# Reading a minibinder interface, mutation by mutation

The target is the 16S rRNA aminocarboxypropyltransferase from Vulcanisaeta.

Target sequence: MIPRVFIYRLPQDDPRKNTAIKLVRFGFAQLVDSIKALPSGSIILDPTVKTPLTPSDRVIAESRGLSLIDCSWKRAVDVHTKFIRGKFIRRRLPLLIAANPTHYGKPYILSTIEAVAAALYIMGFKDEAMEVLRLYKWGPNFIIINQKYLERYAAGDLSPERELLGVDDVDNGLEQLMRVLTNGD

Starting minibinder: NQLKFYLNVLLIFLKGYIMQLKFVLETDSDDESFAEIRSNSDEENEAILKVAQKIADVIENGGTPSLDDLKWLQKRSHGDFKDSIKRVIKVLQ

Predicted starting complex, target first:
């Protein structure tokens, strides 16, 4: 059963360019009016936690749904830290490379459509992930650039993160990456 | 070590950037996406792609890119990508 996708959107972006709005318009996701309205017990994609999304999360996503908060990357840490109080199953996406035009080439900083597609792919819903990405001409490039990583993540193998970062300690490597991306050092 | 980490981060940026350059060069745009890359001529974007691919190939083979290539690309880059190149240049100098 393809998971239901729920999005709470902070209204600061131009809606014409926002990938979450396009997902909703085409019936791949539904908007909710508040964080409280996101389904209790759903998988929430949360970049502030250490626990990665894995294929075994499929069971929870099928029954409880997949939730996202759509906000700018600069606000993501603060928003997830301050406002996630419900009973969610919190997961970060494994390290992937953005193909969207706003963040092209940025590691770890995915558009909402890329985040949804990656989650669906990893949990075994590859055809739905591709349909989501086809909403944009550039969307299929996300699979092309990440295919070998996504295939390993979908098999439960997270070693591509260590390989991409060139570190033994992935948690420390990801923290260092986030510091570099947010501080500009 | 710090250089290895910065080179790996730069490689990640390069993989994405190379994909975007190829996409722009291969498509006519009725899409407002990629405005910065589309502001360059095709000839300029082809030159950027060639240098970016050269740098990526060197890093993937375990080497260190030349300072000249890095500085050339930095001058023609923006945002976080430019910063990633800058971090490598700083360590190499």
């Amino acid at each position: 059963m393809i998971p239901r996708v729920f999005i709470y959107r902070l209204p600061q972006d131009d809606p014409r360019k926002n990938t979450a709005i396009k997902l909703v318009r085409f019936g791949f996701a539904q908007l909710v009016d508040s964080i409280k309205a996101l389904p209790s017990g759903s998988i929430i994609l949360d970049p502030t936690v250490k626990t990665p999304l894995t294929p075994s999360d499929r069971v929870i996503a099928e029954s409880r749904g997949l939730s996202l908060i759509d906000c700018s990357w600069k606000r993501a840490v603060d928003v997830h830290t301050k406002f996630i109080r419900g009973k969610f199953i919190r997961r970060r996406l494994p390290l992937l490379i953005a193909a969207n035009p706003t963040h092209y080439g940025k590691p770890y900083i995915l558009s909402t459509i890329e985040a949804v597609a990656a989650a669906l792919y990893i949990m075994g819903f590859k055809d739905e992930a591709m349909e989501v990405l086809r909403l944009y001409k550039w969307g299929p490039n996300f699979i092309i650039i990440n295919q070998k990583y996504l295939e390993r993540y979908a098999a439960g193998d997270l070693s591509p993160e260590r390989e991409l970062l060139g570190v033994d300690d992935v948690d420390n490597g990801l923290e260092q990456l986030m510091r570099v991306l947010t501080n500009g050092d | 070590n710090q250089l290895k980490f910065y080179l790996n981060v730069l490689l990640i940026f390069l993989k994405g950037y190379i994909m975007q350059l190829k996409f722009v060069l291969e498509t006519d745009s009725d899409d407002e996406s990629f405005a910065e890359i589309r502001s360059n001529s095709d000839e300029e974007n082809e030159a950027i792609l060639k240098v970016a691919q050269k740098i990526a190939d060197v890093i993937e083979n375990g080497g260190t890119p030349s300072l000249d290539d890095l500085k050339w690309l930095q001058k023609r880059s923006h945002g976080d990508f430019k910063d990633s190149i800058k971090r490598v240049i700083k360590v190499l100098q």

Every structure and outcome here is computed by a prediction model, and none is measured in an assay.

## The middle of the first helix

What happens when the binder's first helix takes F13->M/K15->G? Computed binding goes down. Methionine keeps the phenylalanine's contacts with target G105, K106 and P107 but misses L181. Glycine gives up both the lysine's contact with target I97 and its hydrogen bond to Y149. Either mutation could be responsible, and the starting sequence remains the working design.

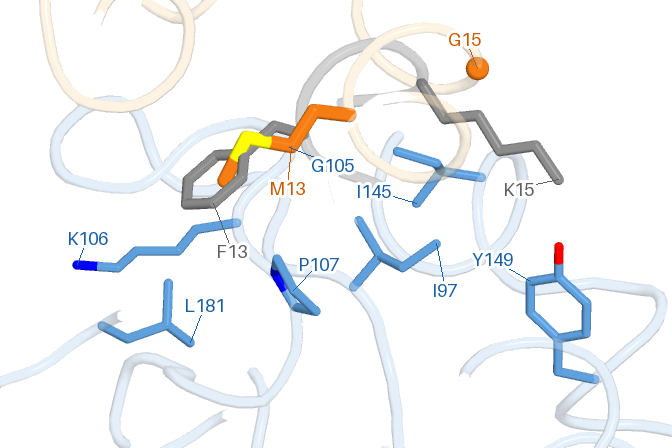
F13->M/K15->G, with old side chains in gray, new ones in orange, and target residues including I97, P107, Y149 and L181 in blue. Each close-up shows one of several predicted models, with close polar atoms joined by dashes; the text goes by what most predictions agree on, which may be fewer bonds.

Does an aromatic ring further along the helix, M19->F, make a difference? Computed binding stays about level. The ring meets target N141, I144 and I145 just as methionine does, while binder F23 loses touch with target K137 and W138. The extra bulk finds no new partner, and methionine stays.

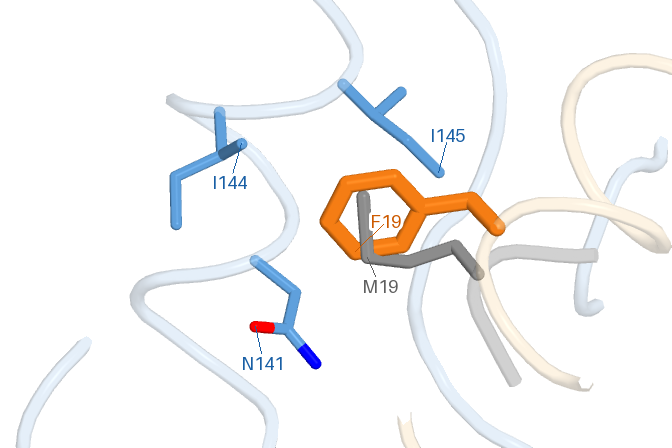
M19->F beside target N141, I144 and I145.

How does the binder respond to I12->V/F34->M, one mutation in the helix and one in a loop? This variant lowers computed binding and is dropped. The shorter valine trades target L164 for Y108, and methionine keeps target P101 but loses W138. Binder N8 also loses its hydrogen bond to the backbone of target L165. Looser packing at either site, or that missing bond, could explain the decline.

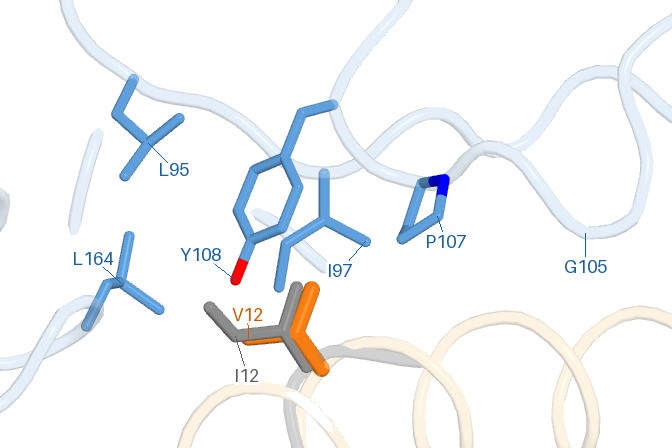
I12->V among target I97, P107, Y108 and L164.

Suppose the tyrosine moves one turn along the helix, through Y17->I/Q20->Y? There is little change in computed binding, and neither mutation is kept. Both new side chains still lie against target Y104. The glutamine's hydrogen bond to the backbone of target A99 disappears, which suggests that it is dispensable or that the new packing makes up for it.

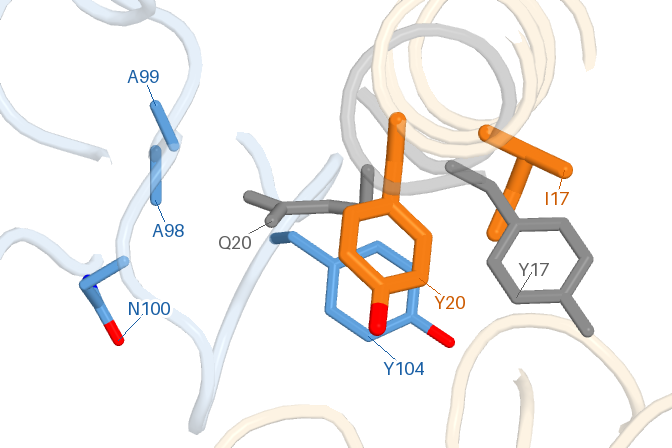
Y17->I/Q20->Y near target A98, A99, N100 and Y104.

What about a larger ring, Y17->W, on its own? Computed binding holds steady, so tyrosine remains. Tryptophan rests against target Y104, as tyrosine and isoleucine do. That target ring seems content with several kinds of nonpolar surface.

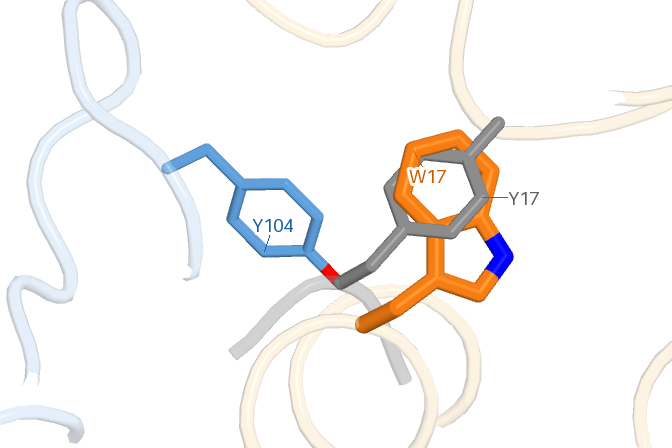
Y17->W next to target Y104.

And if the binder carries a polar ring, M19->H? Computed binding hardly moves, and the variant is set aside. Histidine retains target N141, I144 and I145, a patch of mixed polar and nonpolar character. Binder K15 slips away from target I97, and binder F23 from target K137 and W138, at no evident net cost.

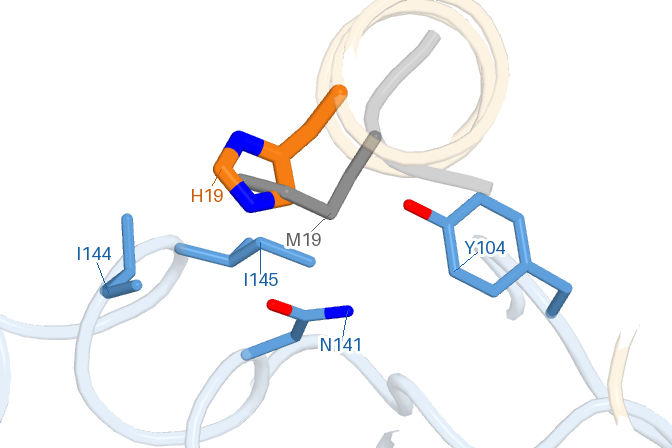
M19->H with target Y104, N141, I144 and I145.

## The start of the first helix

What comes of exchanging an amide for a branched hydrocarbon, N8->V? Down goes computed binding, and asparagine stays. Valine still touches target L165 but has no side-chain donor for a hydrogen bond to its backbone. With no other contact changing, that bond is the likeliest reason for the difference.

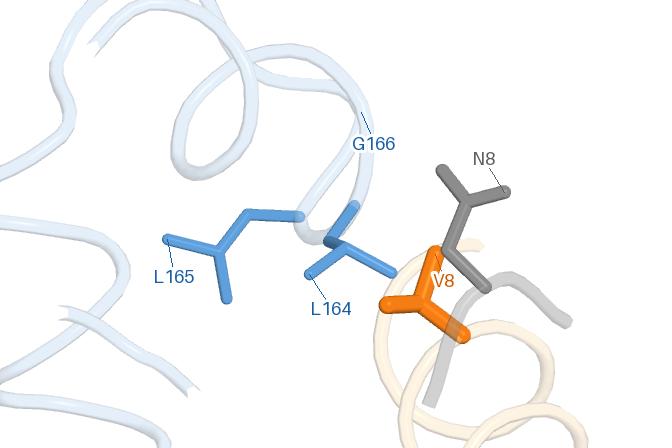
N8->V beside target L164, L165 and G166.

One turn earlier, what does F5->M do? It brings computed binding down and is discarded. Phenylalanine spans target Q176 and L177, whereas methionine reaches only Q176. Far from the mutation, binder F23 loses target K137 and W138, and binder F34 also loses W138. The rigid ring may help seat the whole helix by anchoring one end against the leucine.

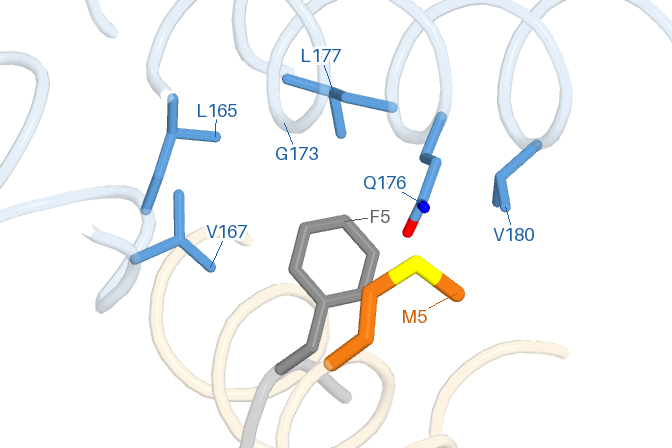
F5->M near target G173, Q176, L177 and V180.

Where does the pair N8->W/M19->N take the design? Computed binding falls sharply, so both are left behind. Tryptophan covers target L165 and G166 without the backbone hydrogen bond, and the new asparagine misses target I144. Binder Q20 also loses its bond to target A99. The result fits the lesson of N8->V, though the steeper fall cannot be assigned to either mutation alone.

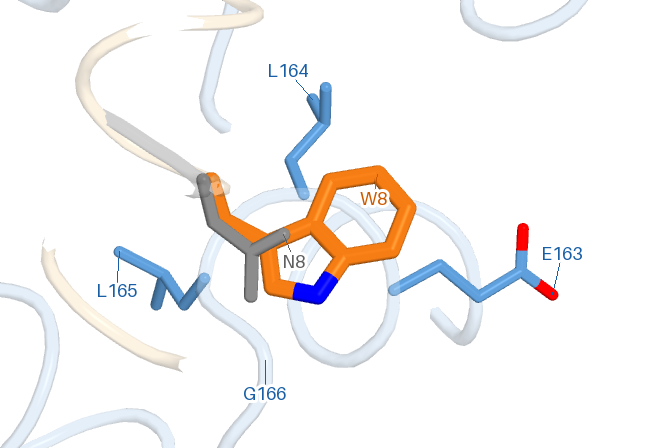
N8->W alongside target E163, L164, L165 and G166.

## The loop after the first helix

Binder S29 has no lasting contact with the target, so what follows from S29->D? Computed binding goes up, and D29 enters the working design. Aspartate now touches target K137. Its negative charge plausibly suits the lysine, although no salt bridge appears in this model. The gain comes despite the loss of the hydrogen bond from binder Q20 to target A99.

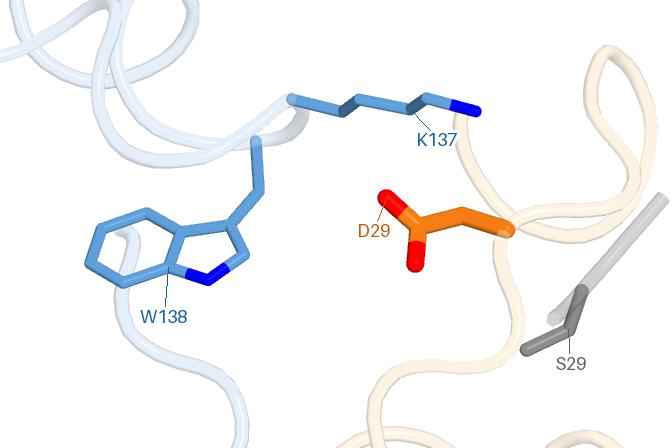
S29->D beside target K137 and W138.

With D29 in place, what is the effect of adding a hydroxyl through F34->Y? Computed binding is much the same, and phenylalanine is retained. Tyrosine keeps target P101 but loses W138. Binder F13 also parts from target P107, and binder D29 from target K137. The contacts do not explain why these losses cost so little.

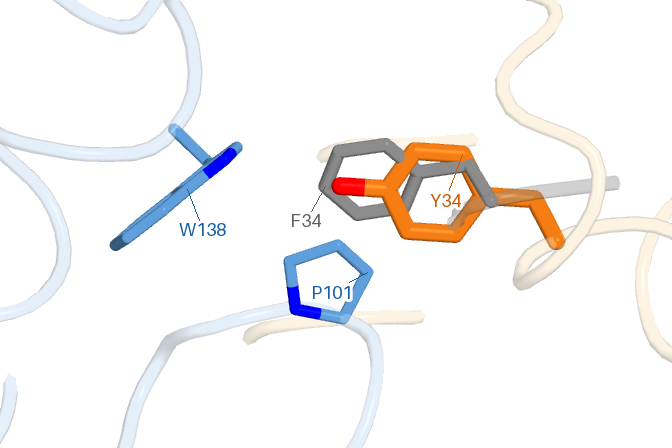
F34->Y with target P101 and W138.

## Across the helices and the loop

How does M19->V/D80->E, which alters the first and fifth helices together, turn out? The pair raises computed binding, and both join D29 in the working design. Valine meets the same target N141, I144 and I145, and glutamate preserves the salt bridge to target K106. A compact side chain may fit the isoleucines more neatly, or a longer acid may reach the lysine more easily, but the unchanged partners cannot tell us which mutation matters.

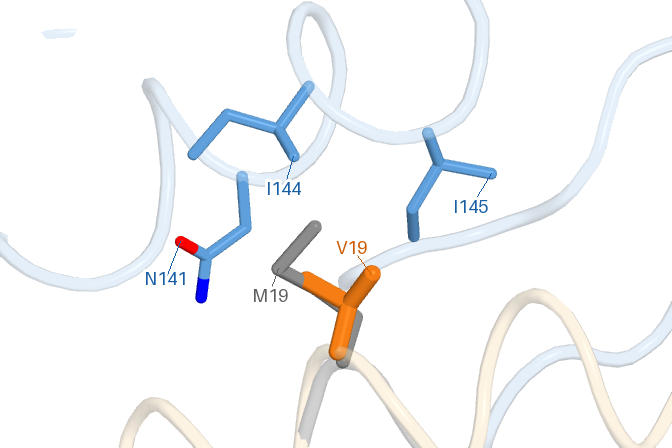
M19->V against target N141, I144 and I145.

What if a glycine in the first helix acquires a side chain, G16->T? Computed binding drops, and glycine stays. Where glycine only grazes target I97, G105 and I145, threonine bonds to the backbone of A98 and touches P101. However, binder N8 loses its bond to target L165, and binder V19 loses target I144. Branching so close to the backbone may nudge the helix out of position.

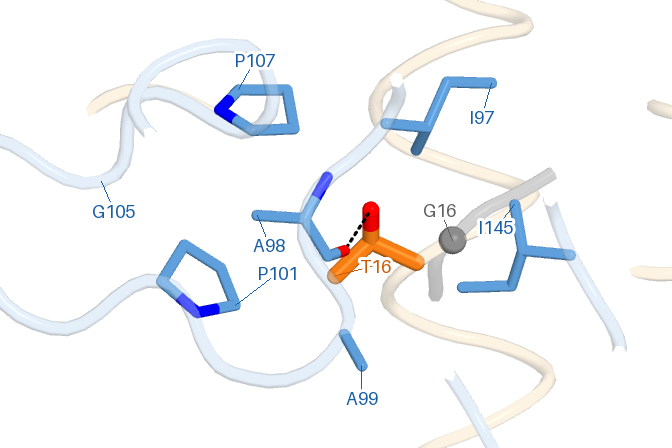
G16->T among target I97, A98, P101, G105 and I145.

What should we expect from a ring in the helix and an acid in the loop, I12->F/S33->D? Computed binding goes down steeply, and the variant is rejected. Phenylalanine adds target L95 to the isoleucine's partners, aspartate forms a hydrogen bond to target W138, and binder D29 gains a salt bridge to target K137. These gains do not explain the fall. Crowding by the ring and the cost of partly burying a charge are both possible, but neither mutation is tested alone.

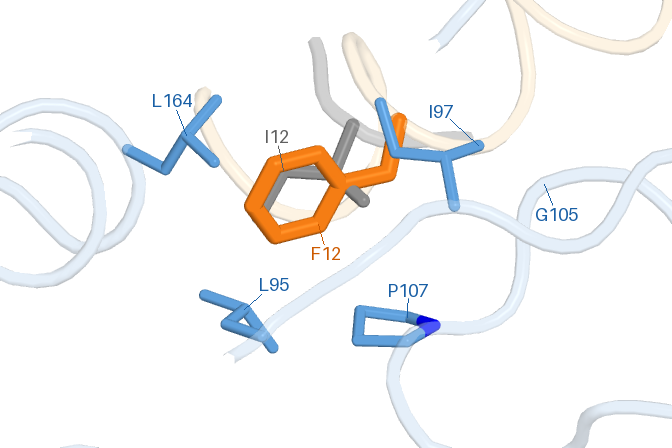
I12->F amid target L95, I97, P107 and L164.

Does it matter if one ring replaces another, as in F13->H? Computed binding rises, and the working design takes on H13. Histidine keeps target P107, gives up K106 and L181, and forms a hydrogen bond to the backbone of G105. Elsewhere, binder E80 picks up target L181, while binder S33 and R87 gain hydrogen bonds to target N100 and the V180 backbone, respectively. A polar ring probably suits this target loop because it can both pack and satisfy a backbone group.

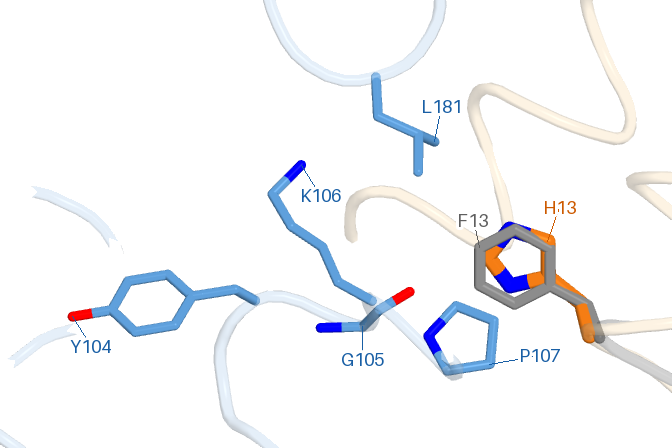
F13->H near target G105, K106, P107 and L181.

What happens when K15->M removes a charge but keeps a long side chain? Computed binding is essentially unchanged, so lysine remains. Methionine still meets target I97 and L164, and lies against Y149 in place of the hydrogen bond. Nonpolar reach may therefore matter more here than the charged tip.

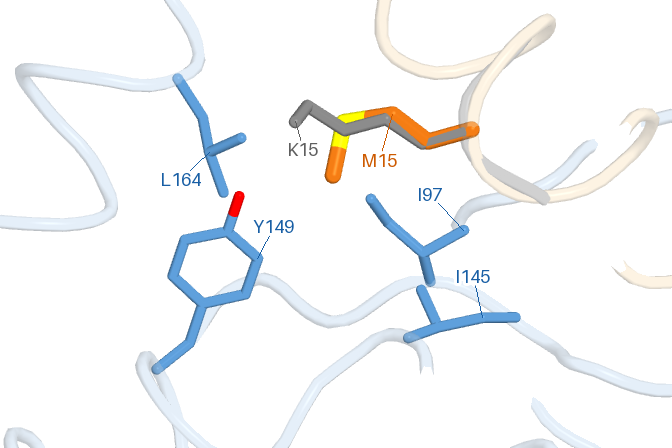
K15->M beside target I97, Y149 and L164.

And how does G16->R/S33->G fare, adding one side chain while removing another? It leaves computed binding about where it is and is not adopted. Arginine lies along target I97, A98 and P107 and bonds to the backbone at A98, N100, H103 and K106. Among other shifts, the binder's loop loses the hydrogen bonds from S33 to target N100 and from D31 to target W138. Gains and losses may cancel, and size alone seems not to explain the earlier result with threonine.

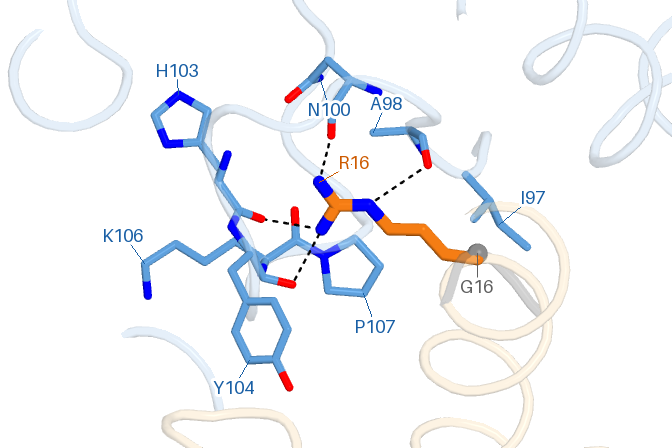
G16->R with target I97, A98, N100, H103, K106 and P107.

## The whole interface

The best design carries F13->H/M19->V/S29->D/D80->E. Its computed binding is far above that of the start, and its interface is predicted with confidence.

Final sequence: NQLKFYLNVLLIHLKGYIVQLKFVLETDDDDESFAEIRSNSDEENEAILKVAQKIADVIENGGTPSLDDLKWLQKRSHGEFKDSIKRVIKVLQ

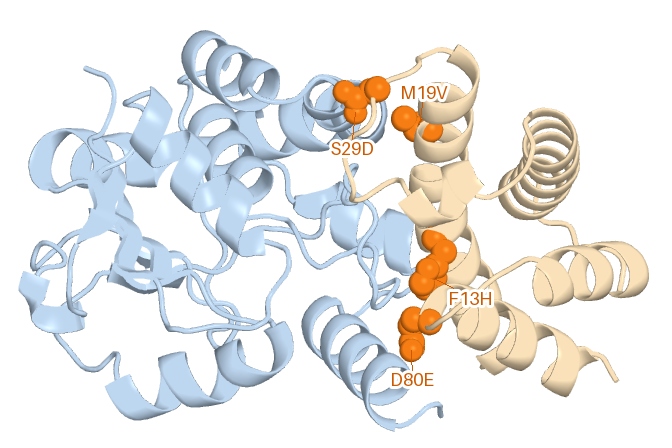
The final complex, with the target in pale blue, the binder in pale orange and the side chains that differ from the start as orange spheres.

So what does this target want from a binder? Along the first helix, the predictions favor an aromatic F5 against target L177, an N8 amide that bonds to the target backbone at L165, and a polar H13 ring that does so at G105. They also favor keeping a medium-sized nonpolar residue at binder position 12 and a long side chain at 15, both beside target I97 and L164, though the evidence against shortening them comes from paired mutations.

Around that core, the predictions favor acids near the target's lysines: binder D29 by K137, and binder E80 by K106, the latter tested only together with V19. Binder position 17 tolerates varied nonpolar side chains, and position 19 accepts several shapes that keep contact with target N141, I144 and I145.

The changes to avoid are losing the ring at binder position 5, placing threonine at 16, combining F12 with D33, and disturbing the N8 hydrogen bond. Computed binding goes down in every variant that loses that bond, even when new contacts form elsewhere.